# Reshaping a nanobody interface on 4-carboxymuconolactone decarboxylase

The target is a bacterial 4-carboxymuconolactone decarboxylase, an enzyme from the pathway that breaks down aromatic compounds; the sequence shown may be one domain of it. Every structure and every binding outcome described here comes from computation, and none has been measured at the bench.

Target sequence: MVTRKEFSPRDRSLITITALISTASFEQLQYHMSKAKENGLTKDEVVEAITQLAFYVGWPKAWSAFSAAQEVYKED

The site lies mostly on helices. It offers a greasy, aromatic surface built from V47, F55, W59 and F66, with polar and charged neighbours that include K43, D44, T51, Q52 and Q70. A binder therefore has to bury hydrophobic side chains while answering charges of both signs.

The binder is a nanobody, numbered sequentially along the chain shown rather than by an antibody scheme.

Starting design: EVQLLESGGGLVQAGDSLRLSCAASGRISDILAMGWFRQAPGKEREFVAAIFRGVDETYYADSVKGRFTISRDNAKNTVYLQMNSLKPEDTAIYYCAAIGLLNFRDIRAESSYSYWGQGTQVTVSS

Here is the predicted structure of the unmutated complex.
């Protein structure tokens, strides 16, 4: 029997925004990125995650995600 | 805003080594990648090397491969260009440059870079 650990709210937020970016579900992205910020993801971490994703999902999706990050983290 | 400050240029002999530094300040979170361009007298500015801030991806012009190494220290928001086996044709003004989050098209293309330093002179004598 394999012991499982639950994902933290931070980890779940990262998974959620990754899925939304990958499927181009940008209408929901700003809300869920705001939740990611509340759960402890910094702007630097989100920018690094989007950079990583760009090599797999393409740069147009990454640019849309960067736009959302600039709005969500505009006070930072 | 992002500001870039180069240092480390100078006069050296052919075969010598030199290390350039570029420190970034300001809105560091807006930087996708940093790199170096150079402009020799009478020539157009050309790509030298670049590195992404968030992933281990480096890129070099063919003329410098094997001699130059780009690296970064993210704790200091600084990128380095180690230049070994320098030749007189490496003489140029070296510019640090950075790509913003929304500008990336081609890491080797000058037009992708939104932020520029003032340049530092490297002179390699015979």

In the starting model, all three CDRs touch the target. In CDR1, D30 forms a salt bridge with target K43, S29 packs against the same lysine, and R27 sits near it with a like charge. L32 packs on T51, W59 and F66. In CDR2, R53 pairs with D44, while F52, V55 and E57 all reach F55. In CDR3, L101 lies against V47, F66 and Q70, and F104 against W59.

## 1. G54I/E57K/L101I

This candidate changes two CDR2 positions and one in CDR3, and it is a poorer predicted binder than the parent, which stays in place. G54 only grazes target E48, whereas I54 packs on V47 and E48. K57 still packs on F55, and I101 keeps all of L101's partners. Elsewhere, L32 loses W59, and V55 loses both Q52 and F55. One possible reason is that a hydrophobic side chain at 54 gains little beside acidic E48, but the three mutations are not separated.

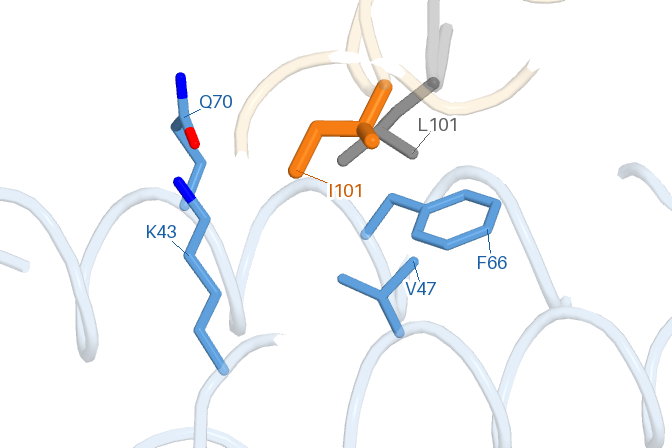
Close-up of L101I, old side chain gray and new one orange, with target residues K43, V47, F66 and Q70 in blue. Here and below, any dashes link polar atoms that lie close in one sampled model; some don't hold up in repeat predictions, and the text doesn't count them.

## 2. R53Y/L102D/F104R

Here one CDR2 and two CDR3 residues change together. The mutations are predicted to be strongly deleterious, so the parent is kept. In the parent, R53 forms a salt bridge with target D44, L102 sits loosely near W63, F66, S67 and Q70, and F104 packs on W59. The model of the new complex is too uncertain for its contacts to be read. Placing a charged aspartate near W63 and F66 probably suits that greasy surface badly, though any of the three changes could be responsible.

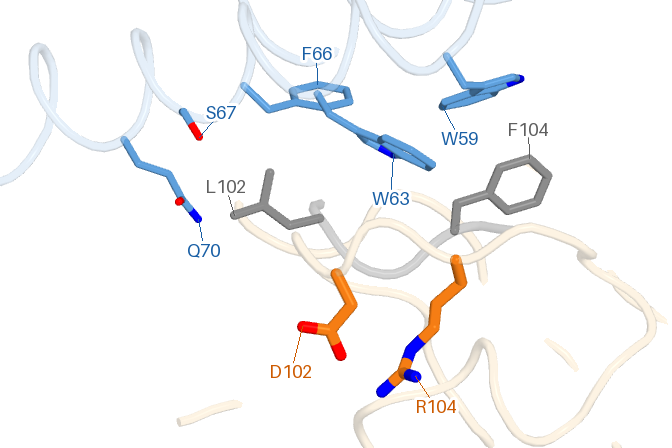
Close-up of L102D and F104R, with the variant laid onto the parent's pose, near target residues W59, W63, F66, S67 and Q70.

## 3. I28T

This single mutation in CDR1 is predicted to be beneficial, and T28 is carried forward into a new parent. Neither I28 nor T28 makes a steady contact with the target, so the interface itself does not explain the gain. Threonine is more polar than isoleucine, and a position that buries nothing against the target may simply be better served by a side chain at ease in water.

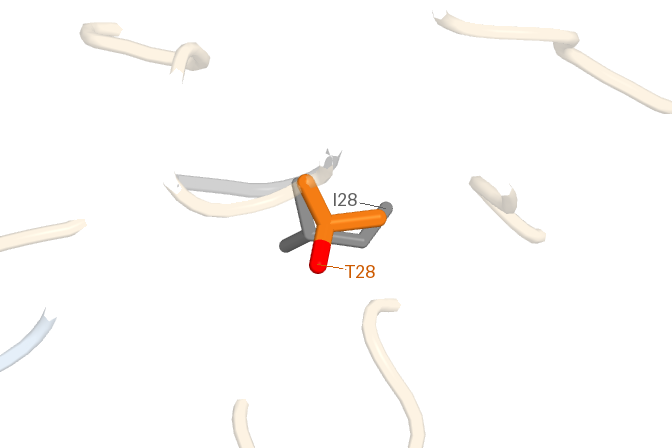
Close-up of I28T in CDR1, where no target residue is close enough to be drawn.

## 4. L32V/L102G/N103F

One CDR1 mutation joins two neighbouring ones in CDR3. Predicted affinity increases, and the candidate becomes the parent with all three changes. V32 keeps W59 and F66 but gives up T51. L102 packed on F66 and S67; G102 instead makes a hydrogen bond from its own backbone to target W63. N103 had no steady partner, whereas F103 packs on W63, and F104 now reaches W63 as well as W59. V55 loses T51. The new aromatic contact at W63 is a plausible source of the gain, but the trial cannot divide the credit.

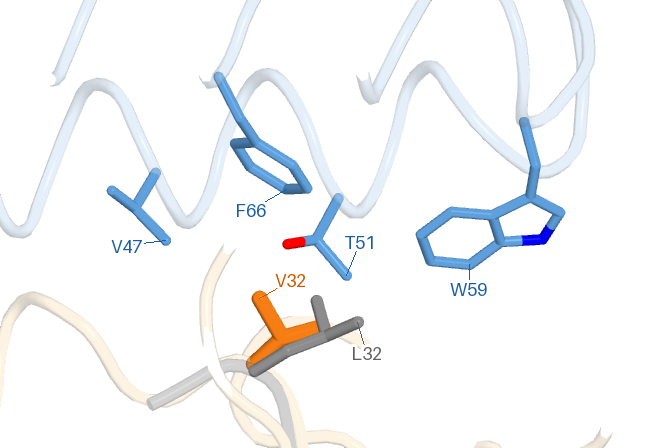
Close-up of L32V in CDR1, with target residues V47, T51, W59 and F66.

## 5. G54T

Position 54 changes alone this time, from glycine to threonine. The candidate is a poorer predicted binder, and the parent remains. T54 does pack on target E48, and other contacts appear: the R27 side chain hydrogen-bonds to the backbone of K74, and F52 and V55 both reach T51. Against that, V32 loses W59, L101 loses V47, and the backbone hydrogen bond from G102 to W63 disappears. The likeliest reading is that a small contact with E48 does not repay what is lost in the other loops.

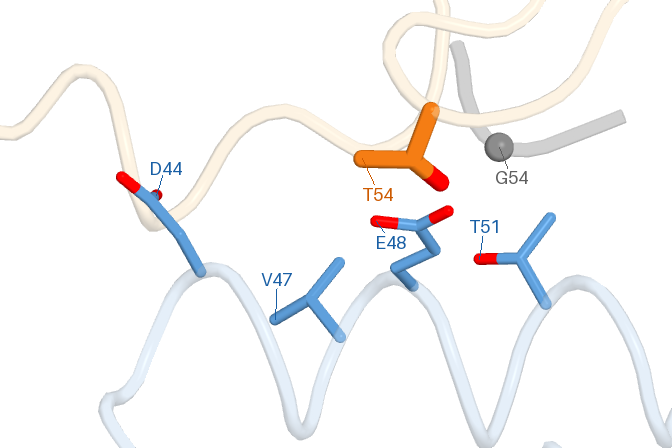
Close-up of G54T in CDR2, with target residues D44, V47, E48 and T51.

## 6. V55I/D106N

A CDR2 mutation is paired with one in CDR3, and together they are predicted to destabilize the complex. The parent stays. V55 packs on target Q52 and F55, while I55 retains only F55. Residue 106 has no steady contact as either aspartate or asparagine. The model also loses V32's packing on W59, the G102 backbone hydrogen bond to W63, and F104's packing on W63. The bulkier isoleucine may fit less well at 55, although D106N cannot be excluded as a contributor.

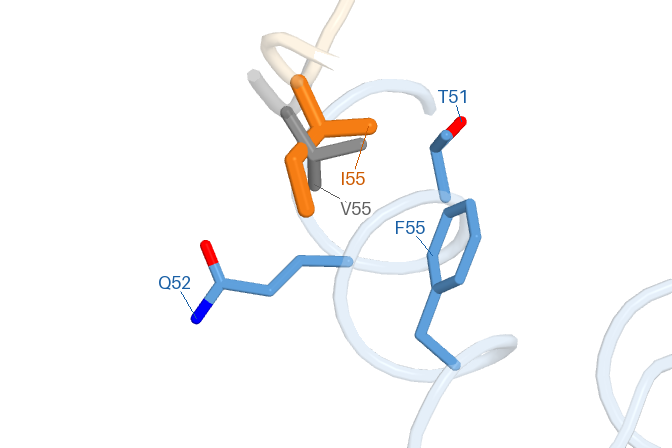
Close-up of V55I in CDR2, with target residues T51, Q52 and F55.

## 7. V32A/F52G

Two hydrophobic side chains are cut back, one in CDR1 and one in CDR2. Predicted affinity decreases sharply, and the parent is retained. In the parent, V32 packs on target W59 and F66, and F52 on F55 and W59. With A32 and G52, the modelled complex no longer settles into a pose that can be trusted. Both mutations remove hydrophobic bulk facing the aromatic patch, which probably explains the drop, but their separate shares are unknown.

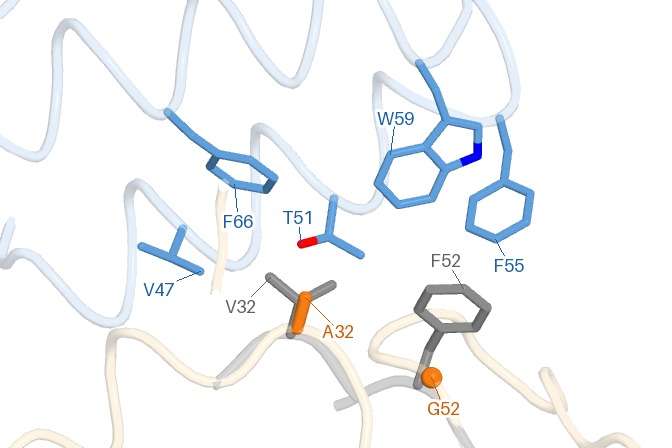
Close-up of V32A and F52G, with the variant laid onto the parent's pose, near target residues V47, T51, F55, W59 and F66.

## 8. F52L/G54K/F103G

Two CDR2 mutations are combined with one in CDR3. Taken together they are predicted to be neutral, and the parent is not replaced. L52 keeps both of F52's partners, F55 and W59. K54 packs on D44, V47, E48 and T51 and forms salt bridges with the two acids, D44 and E48. G103, by contrast, gives up W63. R27 gains a hydrogen bond to the K74 backbone, S29 one to K43, and V55 packing on T51, while V32 loses W59, V55 loses Q52 and L101 loses V47. New charge pairing at 54 may be offsetting the aromatic contact lost at 103.

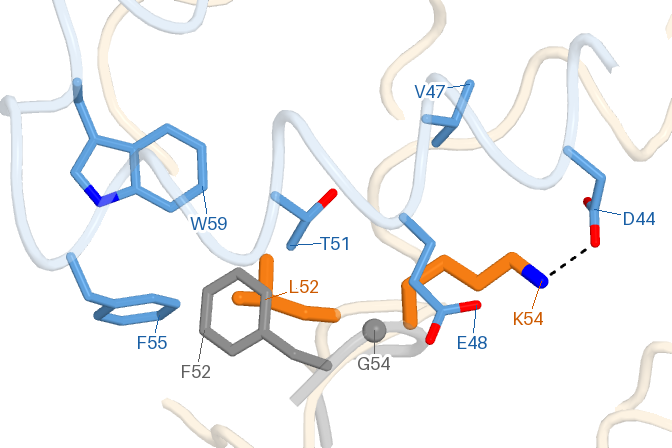
Close-up of G54K and F52L in CDR2, with target residues D44, V47, E48, T51, F55 and W59.

## 9. F52W

This candidate swaps one aromatic residue for a larger one in CDR2. It is a poorer predicted binder, and F52 stays in the parent. W52 still packs on target F55 and W59, so the direct partners are unchanged. The one listed loss is nearby, where E57 no longer packs on F55. Tryptophan's extra size may crowd this part of CDR2 without earning a new contact.

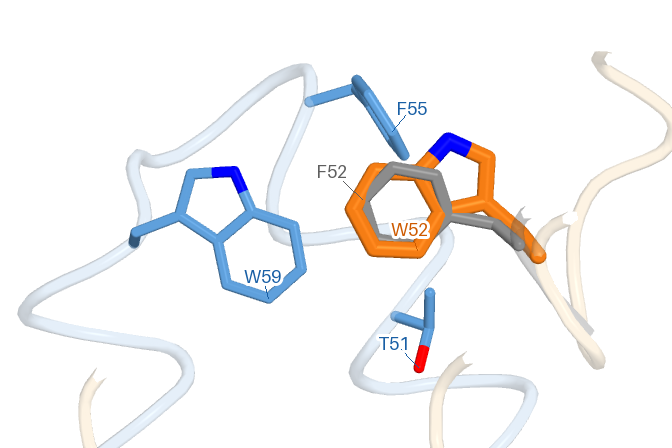
Close-up of F52W in CDR2, with target residues T51, F55 and W59.

## 10. I31L/G54E/F104L

One mutation falls in each CDR. The combination is predicted to be strongly deleterious, leaving the parent unchanged. I31 and G54 make only marginal contact with the target, near V47 and E48 respectively, whereas F104 packs on both W59 and W63. The new pose is too poorly defined to show what replaces those contacts. A glutamate at 54 would bring a second negative charge towards E48, a plausible problem, but L31 and L104 may matter too.

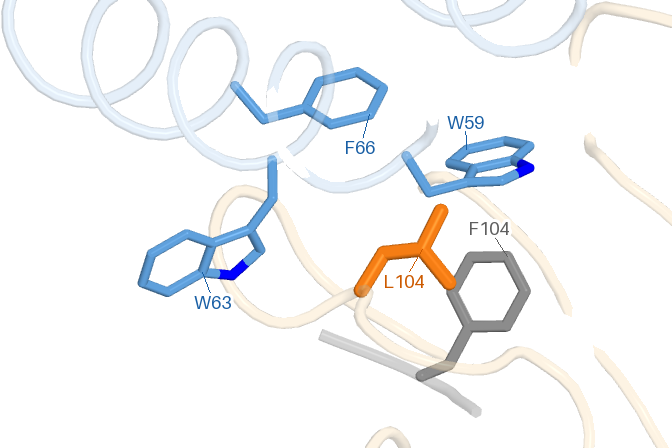
Close-up of F104L in CDR3, with target residues W59, W63 and F66.

## 11. I31M

Position 31 is now changed on its own, and the mutation is predicted to be neutral. The parent therefore keeps I31. Both isoleucine and methionine just graze target V47, and the only listed difference is that V32 no longer packs on W59. With so little contact at 31, exchanging one hydrophobic side chain for another probably has little to act on.

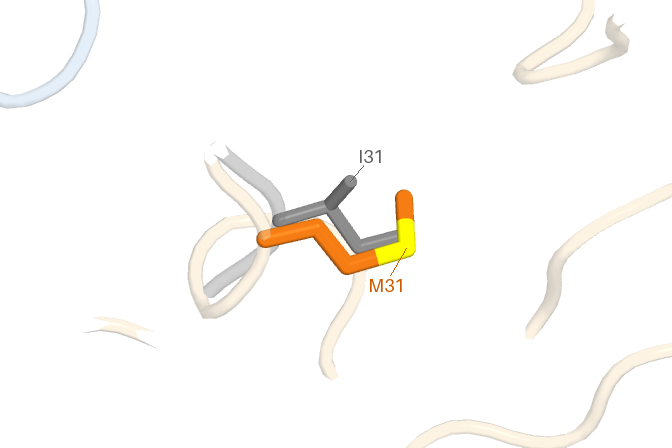
Close-up of I31M in CDR1, where no target residue is close enough to be drawn.

## 12. V55L/I107V

A CDR2 mutation is coupled to a conservative one in CDR3. The pair is predicted to stabilize the complex, and both L55 and V107 pass into the new parent. V55 packs on target Q52 and F55; L55 keeps Q52 and exchanges F55 for Y56. Next to it, the R53 side chain gains a hydrogen bond to the backbone of D44 and packs on V47 and E48. Residue 107 has no steady contact before or after. The fuller engagement of R53 is a reasonable explanation, though the contribution of I107V is unresolved.

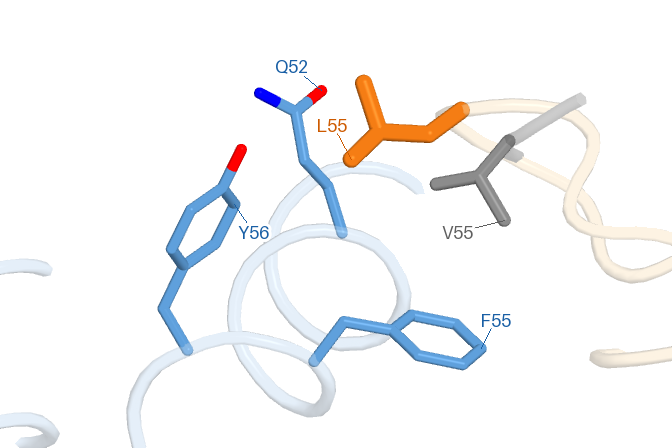
Close-up of V55L in CDR2, with target residues Q52, F55 and Y56.

## 13. V32F

An aromatic ring replaces the valine in CDR1. This candidate is a far poorer predicted binder, so V32 is kept. In the parent, V32 packs on target T51 and F66. With F32, the placement of the binder becomes too uncertain for any contact to be assigned. Phenylalanine is much larger than valine, and the space at this position may not accommodate it.

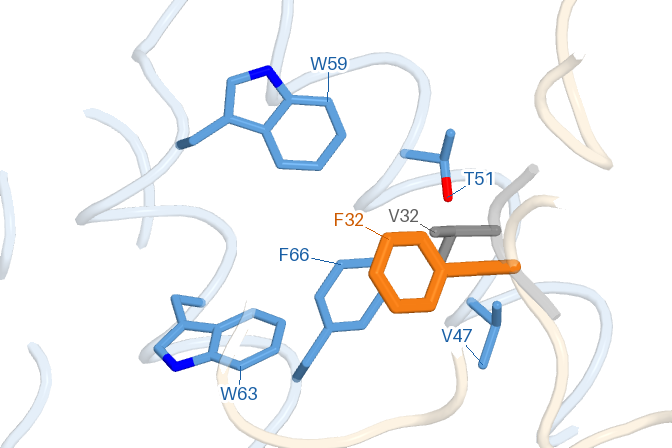
Close-up of V32F in CDR1, with target residues V47, T51, W59, W63 and F66.

## 14. S29D/F104L

A charge enters CDR1 while an aromatic ring leaves CDR3. Predicted affinity falls steeply, and the parent stands. S29 packs on target K43 and D44, and F104 on W59 and W63. The model gives no dependable arrangement for D29 or L104. Losing the aromatic ring that faces two tryptophans is a likely contributor, but an aspartate placed near D44 could also hurt, and the two effects are not separated.

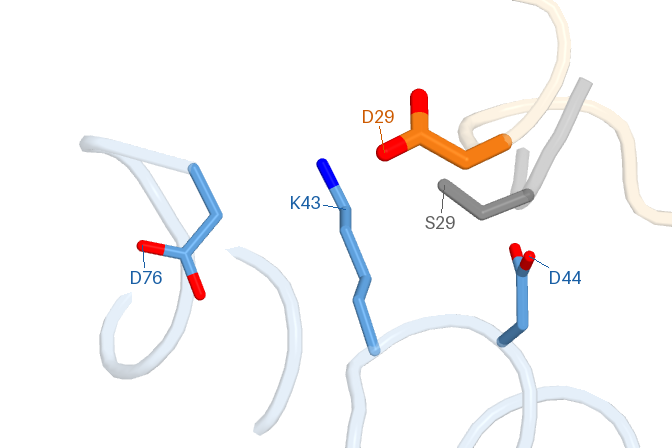
Close-up of S29D in CDR1, with target residues K43, D44 and D76.

## 15. L55M

Leucine gives way to methionine in CDR2, and the mutation is predicted to be deleterious. The parent keeps L55. M55 actually reaches more of the surface, packing on target F55 as well as Q52 and Y56. However, R53 loses its hydrogen bond to the D44 backbone and its packing on T51. The weaker hold of R53 probably outweighs the extra contact at 55.

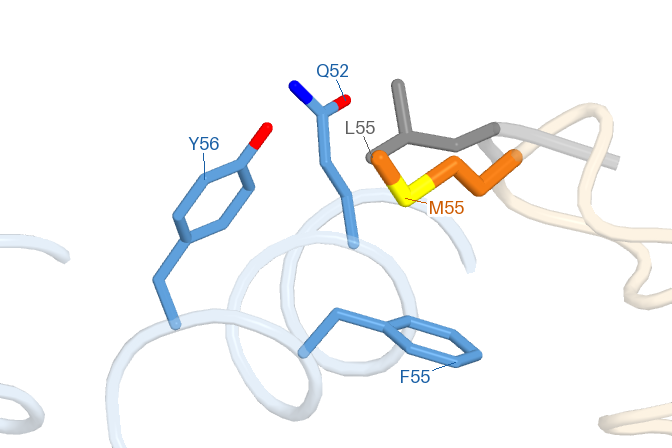
Close-up of L55M in CDR2, with target residues Q52, F55 and Y56.

## 16. F103D

The aromatic residue at 103 becomes an acid. The candidate is a much poorer predicted binder, and F103 remains in the parent. D103 still touches target W63, S29 gains a hydrogen bond to D44, and L55 gains packing on F55. Two hydrogen bonds are lost, from the R53 side chain to the D44 backbone and from the G102 backbone to W63. A charged side chain is probably a poor substitute for an aromatic ring against W63.

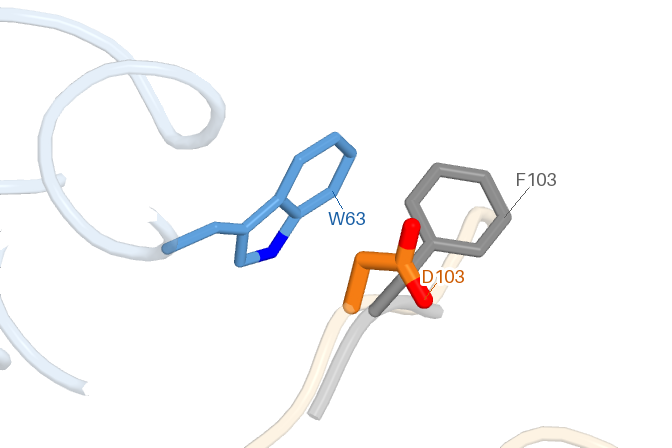
Close-up of F103D in CDR3, with target residue W63.

## The final design

The best design is the V55L/I107V candidate, which also carries I28T and L32V/L102G/N103F. It is a far better predicted binder than the starting design, and its interface is modelled with confidence.

Final design: EVQLLESGGGLVQAGDSLRLSCAASGRTSDIVAMGWFRQAPGKEREFVAAIFRGLDETYYADSVKGRFTISRDNAKNTVYLQMNSLKPEDTAIYYCAAIGLGFFRDVRAESSYSYWGQGTQVTVSS

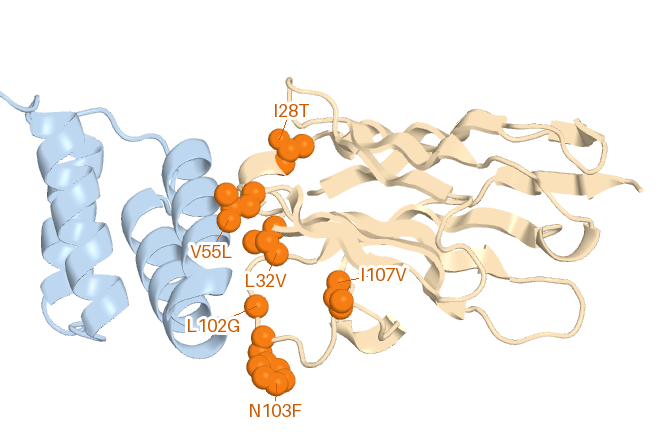
The whole final complex, with the target in pale blue, the binder in pale orange, and side chains that differ from the start as orange spheres.

## What this target wants from a binder

The predictions favor a hydrophobic core ringed by well-matched charges. At 32, facing T51 and F66, they favor a mid-sized aliphatic side chain: V32 sits in the best design, phenylalanine alone is strongly disfavored, and alanine fails only in company with F52G. At 52, phenylalanine suits F55 and W59. Tryptophan is worse, while leucine appears tolerable within a neutral combination.

In CDR3, L101 covers V47, F66 and Q70, and aromatic residues at 103 and 104 meet the tryptophans W59 and W63. Aspartate at 103 is clearly disfavored. Replacements at 104 fared badly each time, but always alongside other mutations. G102 adds a backbone hydrogen bond to W63, though its own value was never isolated.

Charge matters around the acids D44 and E48. R53 engages both in the final model, and D30 answers K43. Leucine at 55 appears to support R53, with methionine worse and isoleucine worse in a pair. Position 54 is best left as glycine: threonine alone is worse, and lysine, the one replacement that pairs with the acids, only breaks even within its combination.

Away from the contacts, T28 helps for reasons the interface does not show. The things to avoid are acids against the tryptophans, oversized side chains at 32 and 52, and new contacts bought by loosening R53 or G102.